The target is an AraC-type arabinose-binding/dimerisation domain-containing protein.

Target sequence: MPRLIASPTVVQAAGNKPKRIEEFVGRVNTQTEGVSVARMKSPPGWIEPGQRPDFEEITVVLQGTVRVHHEAGVLEVPAGQAVITAPGEWVKYETPDGAEYIAICLPAFSPDTVHRDETP

Starting nanobody, numbered sequentially along the chain: EVQLVESGGGLVQAGGSLRLSCAASGSISSDSIMGWYRQAPGKQRVVVASIYTDGITNYSNSVKGRFTISRDNAKNTVYLQMNSLKPEDTAVYYCWLWDGIGSEYWGQGTQVTVSS

The two are predicted to dock like this:
């Protein structure tokens, strides 16, 4: 039977600037552990600490560009494109000009599994 | 175009309180985030607190429990109630608005000085 998700839960974001994270499916809104699906709206100049998550993440960019730093270089993901990051990869995200994107994590995102770099 | 006007800064002794206000003119989207940043001399401008149109708030660890952000959507005004002020809170405080799309707006800043 189809289930309507009538509204997301807004959750706290990491990074240097506030951004809007709307979790439609995941540990907070639906108590789902196998996957999380969130819509992200990040302002210009947003950047977060690097991370080595235990989860796979798929990012689908709807507007703007997501810049992905990784150990071998930098990947620009513009609107209409997507990126997959594997568990255990070091990545660092930023949105120099702002972006709207969907983030999908398998298993669902958790603060305990994201493993962000320590802030000085 | 949005303009932000801060008020309420000043000089206060440690342990004292101040209330900052920031009024936004113009059209404000329902996706907007308003907040306060501060910049101490020689330091980077950093976020202090933010609030969404639906009233969800976020605080930096250094101010949590001492500062309270609130928002009056009818007046497009954000407030920062600062209690138990410490000398480390001395900074220029900037009102910030992000329209949820691509545009950011900044106030001119208001000085807060906390003397020991």
């Amino acid at each position: 039977m189809p289930r309507l998700i009538a509204s997301p839960t807004v959750v706290q974001a990491a990074g240097n600037k506030p951004k809007r994270i709307e979790e439609f499916v995941g540990r907070v809104n639906t108590q789902t552990e196998g996957v999380s699906v969130a819509r992200m709206k990040s302002p210009p100049g947003w950047i977060e600490p690097g991370q080595r998550p235990d989860f796979e993440e798929i990012t689908v960019v709807l507007q703007g560009t997501v810049r992905v730093h990784h150990e071998a270089g930098v990947l620009e993901v513009p609107a209409g494109q997507a990126v997959i990051t594997a568990p255990g990869e070091w990545v660092k995200y930023e949105t120099p000009d702002g972006a709207e994107y969907i983030a999908i994590c398998l298993p669902a995102f958790s603060p305990d599994t994201v493993h962000r770099d320590e802030t000085p | 175009e949005v303009q932000l006007v801060e008020s309420g800064g000043g000089l206060v002794q440690a342990g004292g309180s101040l209330r900052l206000s920031c009024a936004a003119s113009g059209s404000i989207s329902s996706d907007s985030i308003m907040g306060w940043y501060r910049q101490a001399p020689g330091k980077q401008r950093v976020v202090v607190a933010s609030i969404y149109t639906d009233g969800i708030t976020n605080y930096s660890n250094s101010v949590k429990g001492r500062f309270t952000i609130s928002r009056d959507n009818a007046k497009n005004t954000v407030y920062l109630q600062m209690n138990s002020l410490k000398p480390e809170d001395t900074a220029v405080y900037y009102c910030w608005l992000w329209d949820g799309i691509g545009s950011e707006y900044w106030g001119q800043g208001t000085q807060v000085t906390v003397s020991s």

All structures and outcomes here come from computation, not from laboratory measurement.

Q: Would ordering D54N with G100S give me a better predicted binder than the starting design, our first reference?

A: No, a worse one. In CDR2, Asp54 forms a salt bridge with target Arg20, whereas neutral Asn54 only grazes target Val10. Ser100 in CDR3 makes little contact, like the glycine before it. The lost charge pair is a plausible cause, though the two mutations cannot be separated.

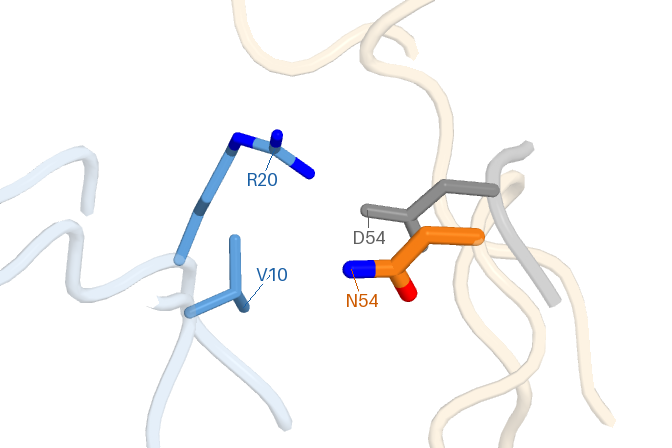
D54N near target Val10 and Arg20, with the old side chain gray, the new one orange and target residues blue. In every panel, a dashed line is a polar contact in that particular model; the text goes by what most predictions agree on, which may be fewer bonds.

Q: Does E104I improve predicted binding?

A: No, it makes it far worse. Glu104 in the binder's CDR3 pairs with target Lys17 and rests against target Pro44. Isoleucine cannot form that salt bridge, and the mutant has no reliable docked position, suggesting that the charge is an anchor.

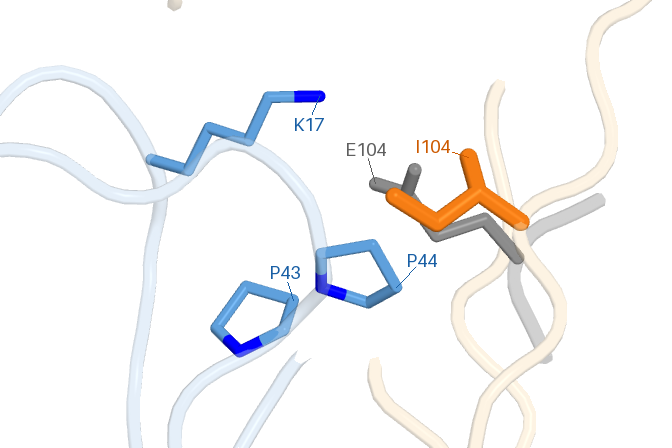
E104I beside target Lys17, Pro43 and Pro44.

Q: Does I33F with W98I strengthen or weaken the modelled complex?

A: It weakens it. Ile33 in CDR1 lies against target Pro18 and Lys19, while Trp98 in CDR3 covers target Lys41, Ser42 and Pro43. One side chain gains a ring and the other loses its rings, but the mutant's placement is too uncertain to show which matters.

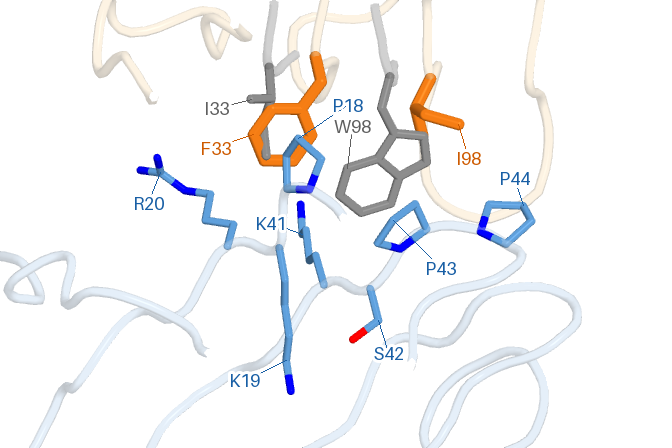
I33F and W98I with target Pro18 to Arg20 and Lys41 to Pro44.

Q: In a word or two, what is the predicted binding consequence of S50P?

A: Steep decline. Ser50, at the start of CDR2, sits against target Pro18, and the mutant cannot be docked with confidence. Proline removes a backbone hydrogen-bond donor and may distort the binder's strand.

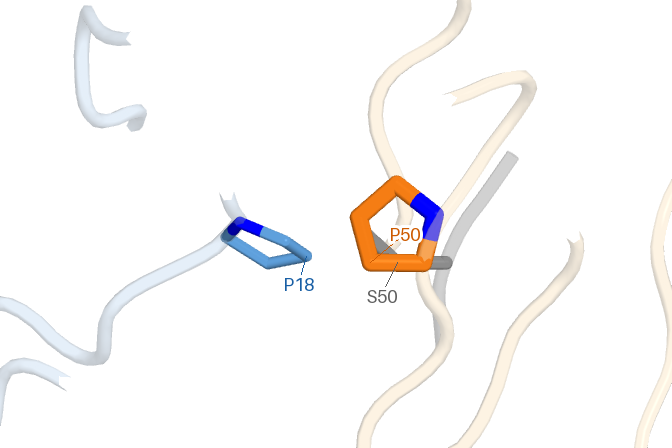
S50P next to target Pro18.

Q: Could D54Q boost affinity for the target?

A: No, it is predicted to reduce it. The binder's Gln54 only brushes target Arg20, where aspartate made a salt bridge. Binder Asp31 picks up that arginine, but also comes near the like-charged target Glu22. A neutral amide seems a poor substitute for the acid.

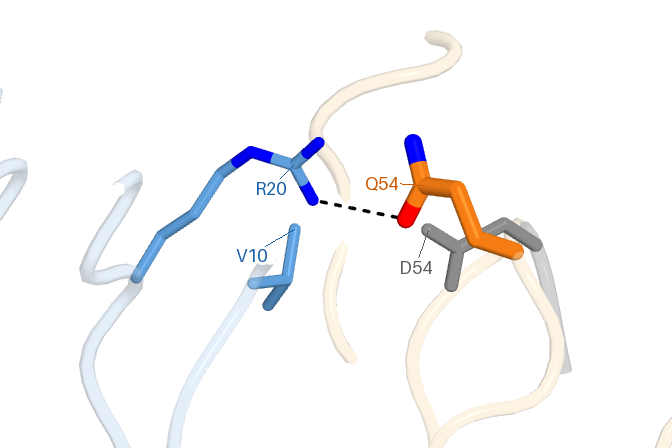
D54Q near target Val10 and Arg20.

Q: Would ordering Y52D with E104L give me a better predicted binder?

A: No, a far worse one, with no dependable pose. Tyr52 in CDR2 packs against target Val10 and Arg20 and hydrogen-bonds to the backbone of target Lys19. The mutant gives up both that ring and the bridge from binder Glu104 to target Lys17, so either loss could be responsible.

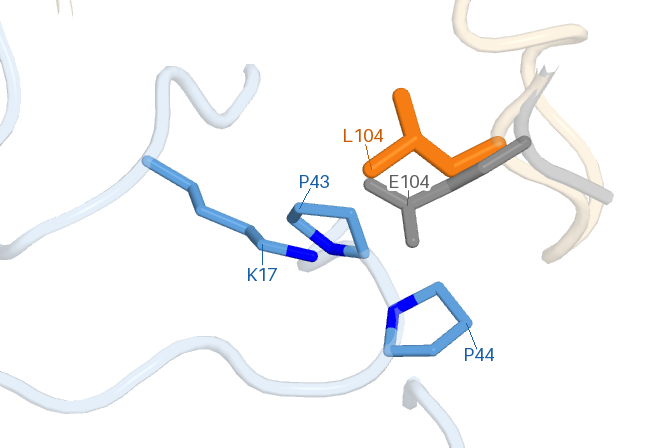
E104L, laid onto the earlier design's pose, with target Lys17, Pro43 and Pro44.

Q: Does S50N improve predicted binding?

A: No, it makes it worse. The binder's Asn50 meets target Pro18 just as serine does, so the contacts do not explain the drop. There may be little room for a larger side chain.

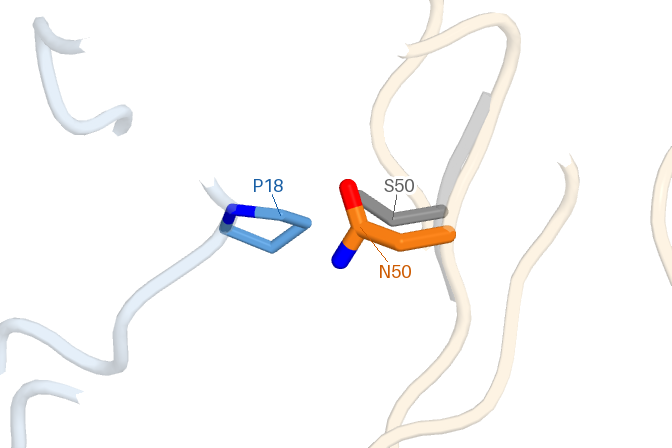
S50N next to target Pro18.

Q: Does I33F alone strengthen or weaken the modelled complex?

A: It strengthens it, and this mutant becomes the reference. Binder residue 33 shifts its packing from target Pro18 and Lys19 to Arg20, a good partner for an aromatic ring. Binder Tyr37 gains contact with target Lys17, and binder Trp98 with target Pro44, although binder Tyr52 loses its hydrogen bond and its contact with target Val10. The result points to W98I as the liability in the earlier pair.

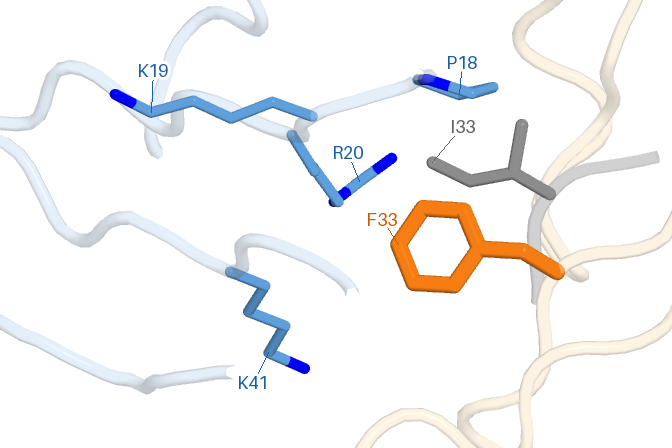
I33F with target Pro18, Lys19, Arg20 and Lys41.

Q: Briefly, what is the predicted binding consequence of Y52I with E104L?

A: A large decline. The binder loses the ring lying on target Arg20 and the acid paired with target Lys17. No convincing complex emerges with the two aliphatic replacements, and their effects cannot be told apart.

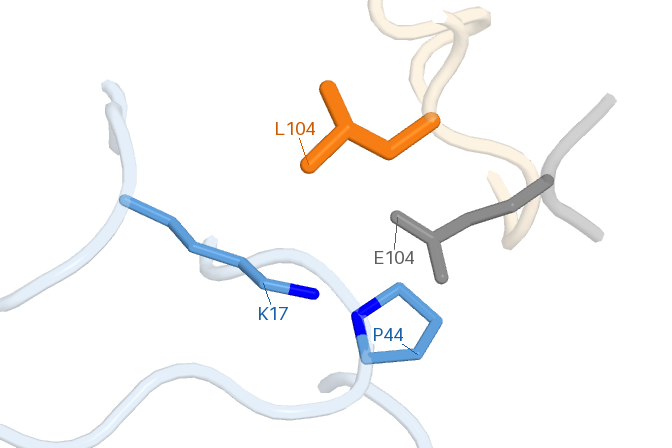
E104L beside target Lys17 and Pro44.

Q: Could S50E with Y52W boost affinity?

A: No, it is predicted to reduce it sharply. Binder Glu50 still meets target Pro18, and binder Trp52 reaches target Lys19 as well as Arg20. Binder Asn58 gains a hydrogen bond to target Gln12, while binder Tyr37 loses target Lys17. These contacts hardly explain the fall, though extra bulk or a charge pressed against proline might.

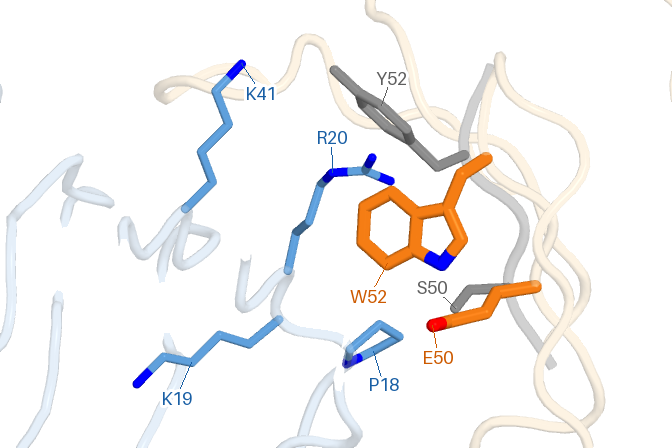
S50E and Y52W with target Pro18, Lys19, Arg20 and Lys41.

Q: Would ordering G102H give me a better predicted binder?

A: No, a roughly equivalent one, so the reference stays. Gly102 in CDR3 only skims target Pro44 and Asp97. Histidine adds a hydrogen bond to the backbone of that aspartate, but at the rim of the interface it may merely replace one made with water.

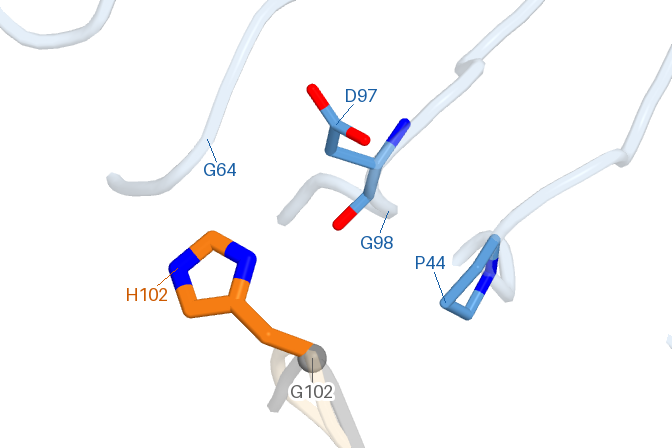
G102H near target Pro44, Gly64, Asp97 and Gly98.

Q: Does E104L alone improve predicted binding?

A: No, it makes it far worse, leaving no trustworthy pose. Like isoleucine, leucine could in principle pack against target Pro44 but cannot pair with target Lys17. This mutation could by itself account for both declines in which it took part.

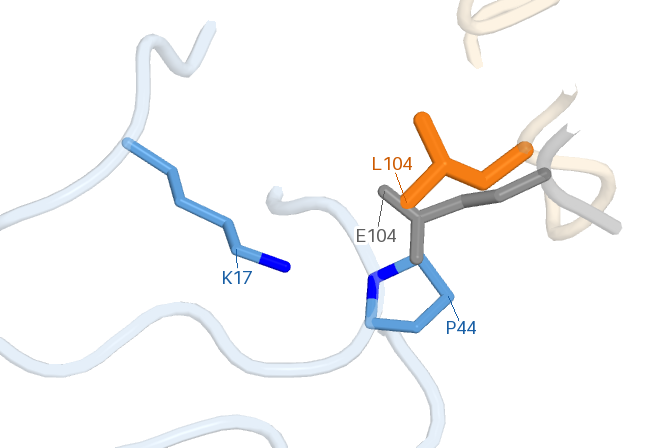
E104L with target Lys17 and Pro44.

Q: Does Y52R strengthen or weaken the modelled complex?

A: It weakens it greatly, and the docking becomes uncertain. The binder's Tyr52 lies against target Arg20, so arginine here would set one positive charge against another, which is probably unfavorable.

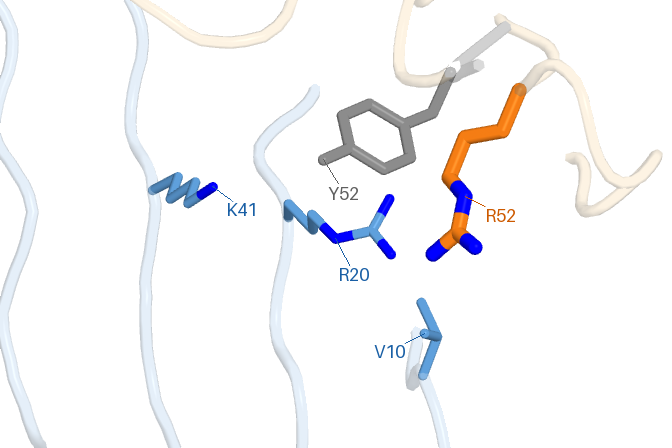
Y52R near target Val10, Arg20 and Lys41.

Q: In short, what is the predicted binding consequence of D54Q with I101L?

A: A severe decline, with no reliable placement. D54Q removes the salt bridge to target Arg20, while Ile101 in CDR3 has only glancing contact with target Gln63, Asp97 and Gly98. D54Q alone cost less, but on an earlier reference, so the extra drop cannot be pinned on I101L.

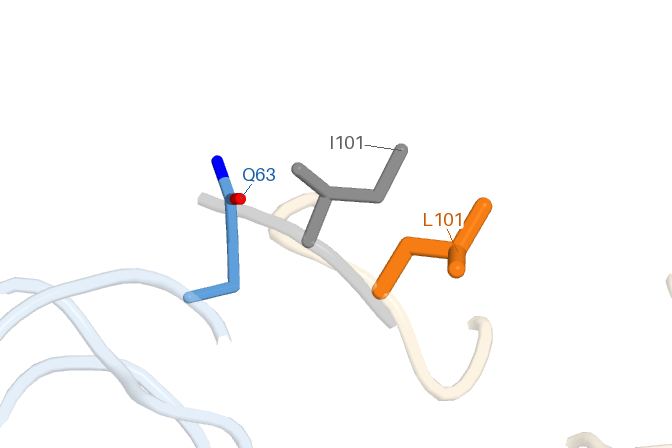
I101L next to target Gln63.

Q: Could Y52V boost affinity?

A: No, it is predicted to lower it. The binder's short Val52 scarcely reaches target Arg20, and a new contact between binder Phe33 and target Pro18 does not compensate. Hydrophobicity without a ring's reach appears insufficient.

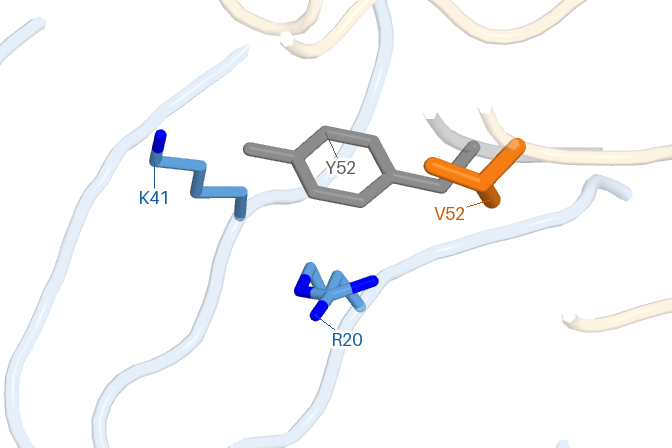
Y52V near target Arg20 and Lys41.

Q: Would ordering S50T give me a better predicted binder?

A: No, a far worse one. Binder Thr50 keeps the contact with target Pro18, while binder Tyr37 loses target Lys17. So large a cost for one methyl group is not obvious from the contacts, but it fits a tight site where every replacement tried is bigger than serine.

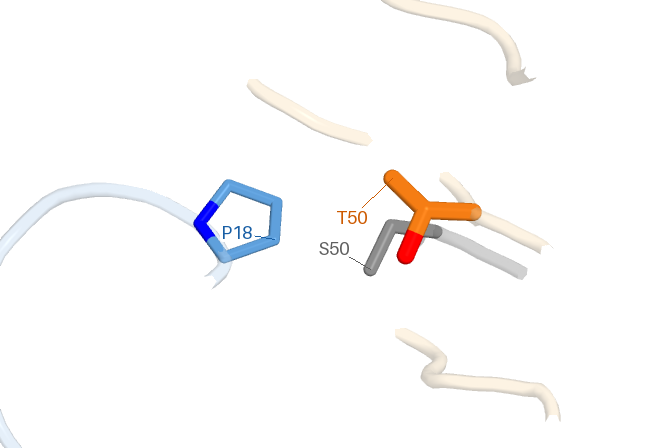
S50T next to target Pro18.

Q: Does N58L improve predicted binding?

A: No, it makes it worse. Asn58 in CDR2 has only slight contact with target Gln12, whereas leucine packs against target Pro18. That looks favorable, so the contacts leave the decline unexplained.

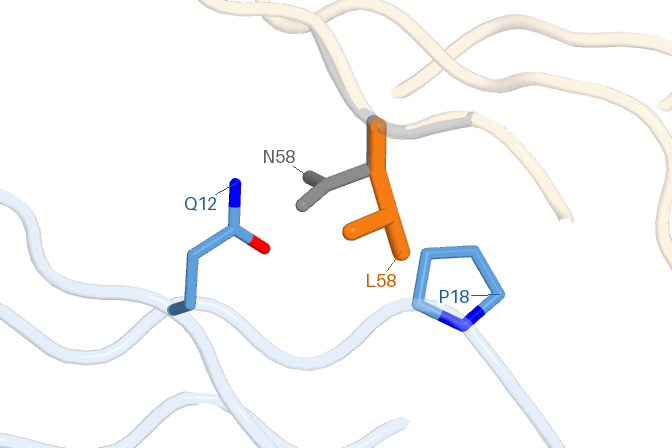
N58L with target Gln12 and Pro18.

Q: Does Y52F strengthen or weaken the modelled complex?

A: It strengthens it greatly, and this mutant becomes the reference. Binder Phe52 keeps a ring on target Arg20, and the discarded hydroxyl had no hydrogen bond to the target in the previous reference. Binder Phe33 adds packing on target Pro18 and Lys19, and binder Trp96 on target Pro43. Shedding an unpaired polar group may let the surfaces settle closer.

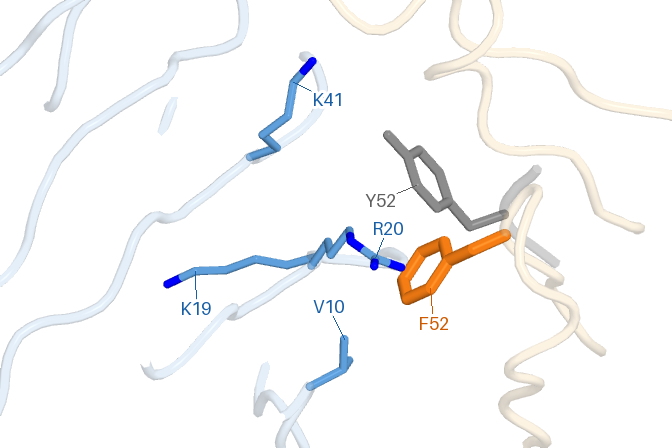
Y52F with target Val10, Lys19, Arg20 and Lys41.

Q: What is the predicted binding consequence of W98F with G102D?

A: Improvement, and both mutations are kept. Binder Phe98 still covers target Ser42, Pro43 and Pro44 but gives up Lys41. Binder Asp102 stays as marginal as glycine, and binder Glu104 loses its packing on target Pro44. The contacts do not explain the gain, and neither mutation can be credited alone.

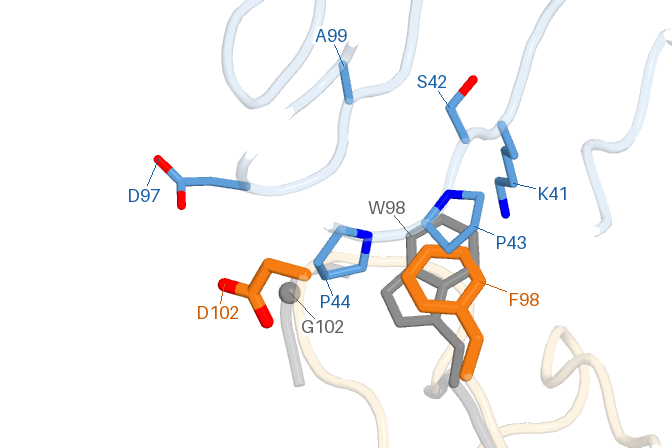
W98F and G102D with target Lys41 to Pro44, Asp97 and Ala99.

The best design overall carries I33F, Y52F, W98F and G102D. It is predicted to bind far better than the starting nanobody, with a confidently modelled interface.

Final sequence: EVQLVESGGGLVQAGGSLRLSCAASGSISSDSFMGWYRQAPGKQRVVVASIFTDGITNYSNSVKGRFTISRDNAKNTVYLQMNSLKPEDTAVYYCWLFDGIDSEYWGQGTQVTVSS

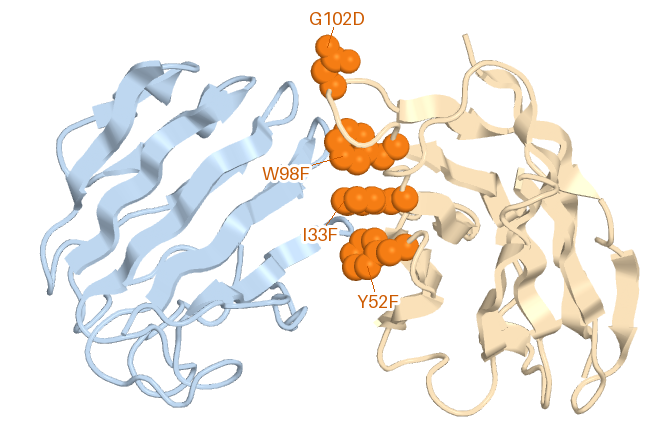
The whole final complex, with the target pale blue, the binder pale orange and the side chains that differ from the start as orange spheres.

For this target, the predictions favor aromatic packing flanked by acids. Binder Glu104 pairs with target Lys17 and binder Asp54 with target Arg20, and every mutant that neutralizes either fares worse. Binder Asp31 also pairs with target Lys41, though it is never varied.

Between the acids, phenylalanine is favored at binder positions 33 and 52, both against target Arg20, with Phe33 also covering target Pro18, Lys19 and Lys41. Binder position 98 appears to need an aromatic ring over target Ser42 to Pro44. Target Pro18 is further enclosed by binder Val47, Trp96 and Ser50, the last of which is best left small.

The predictions argue against enlarging binder residue 50, putting a positive or short aliphatic side chain at 52, or placing leucine at 58. An extra contact, such as a hydrogen bond at the rim, does not by itself mean stronger predicted binding.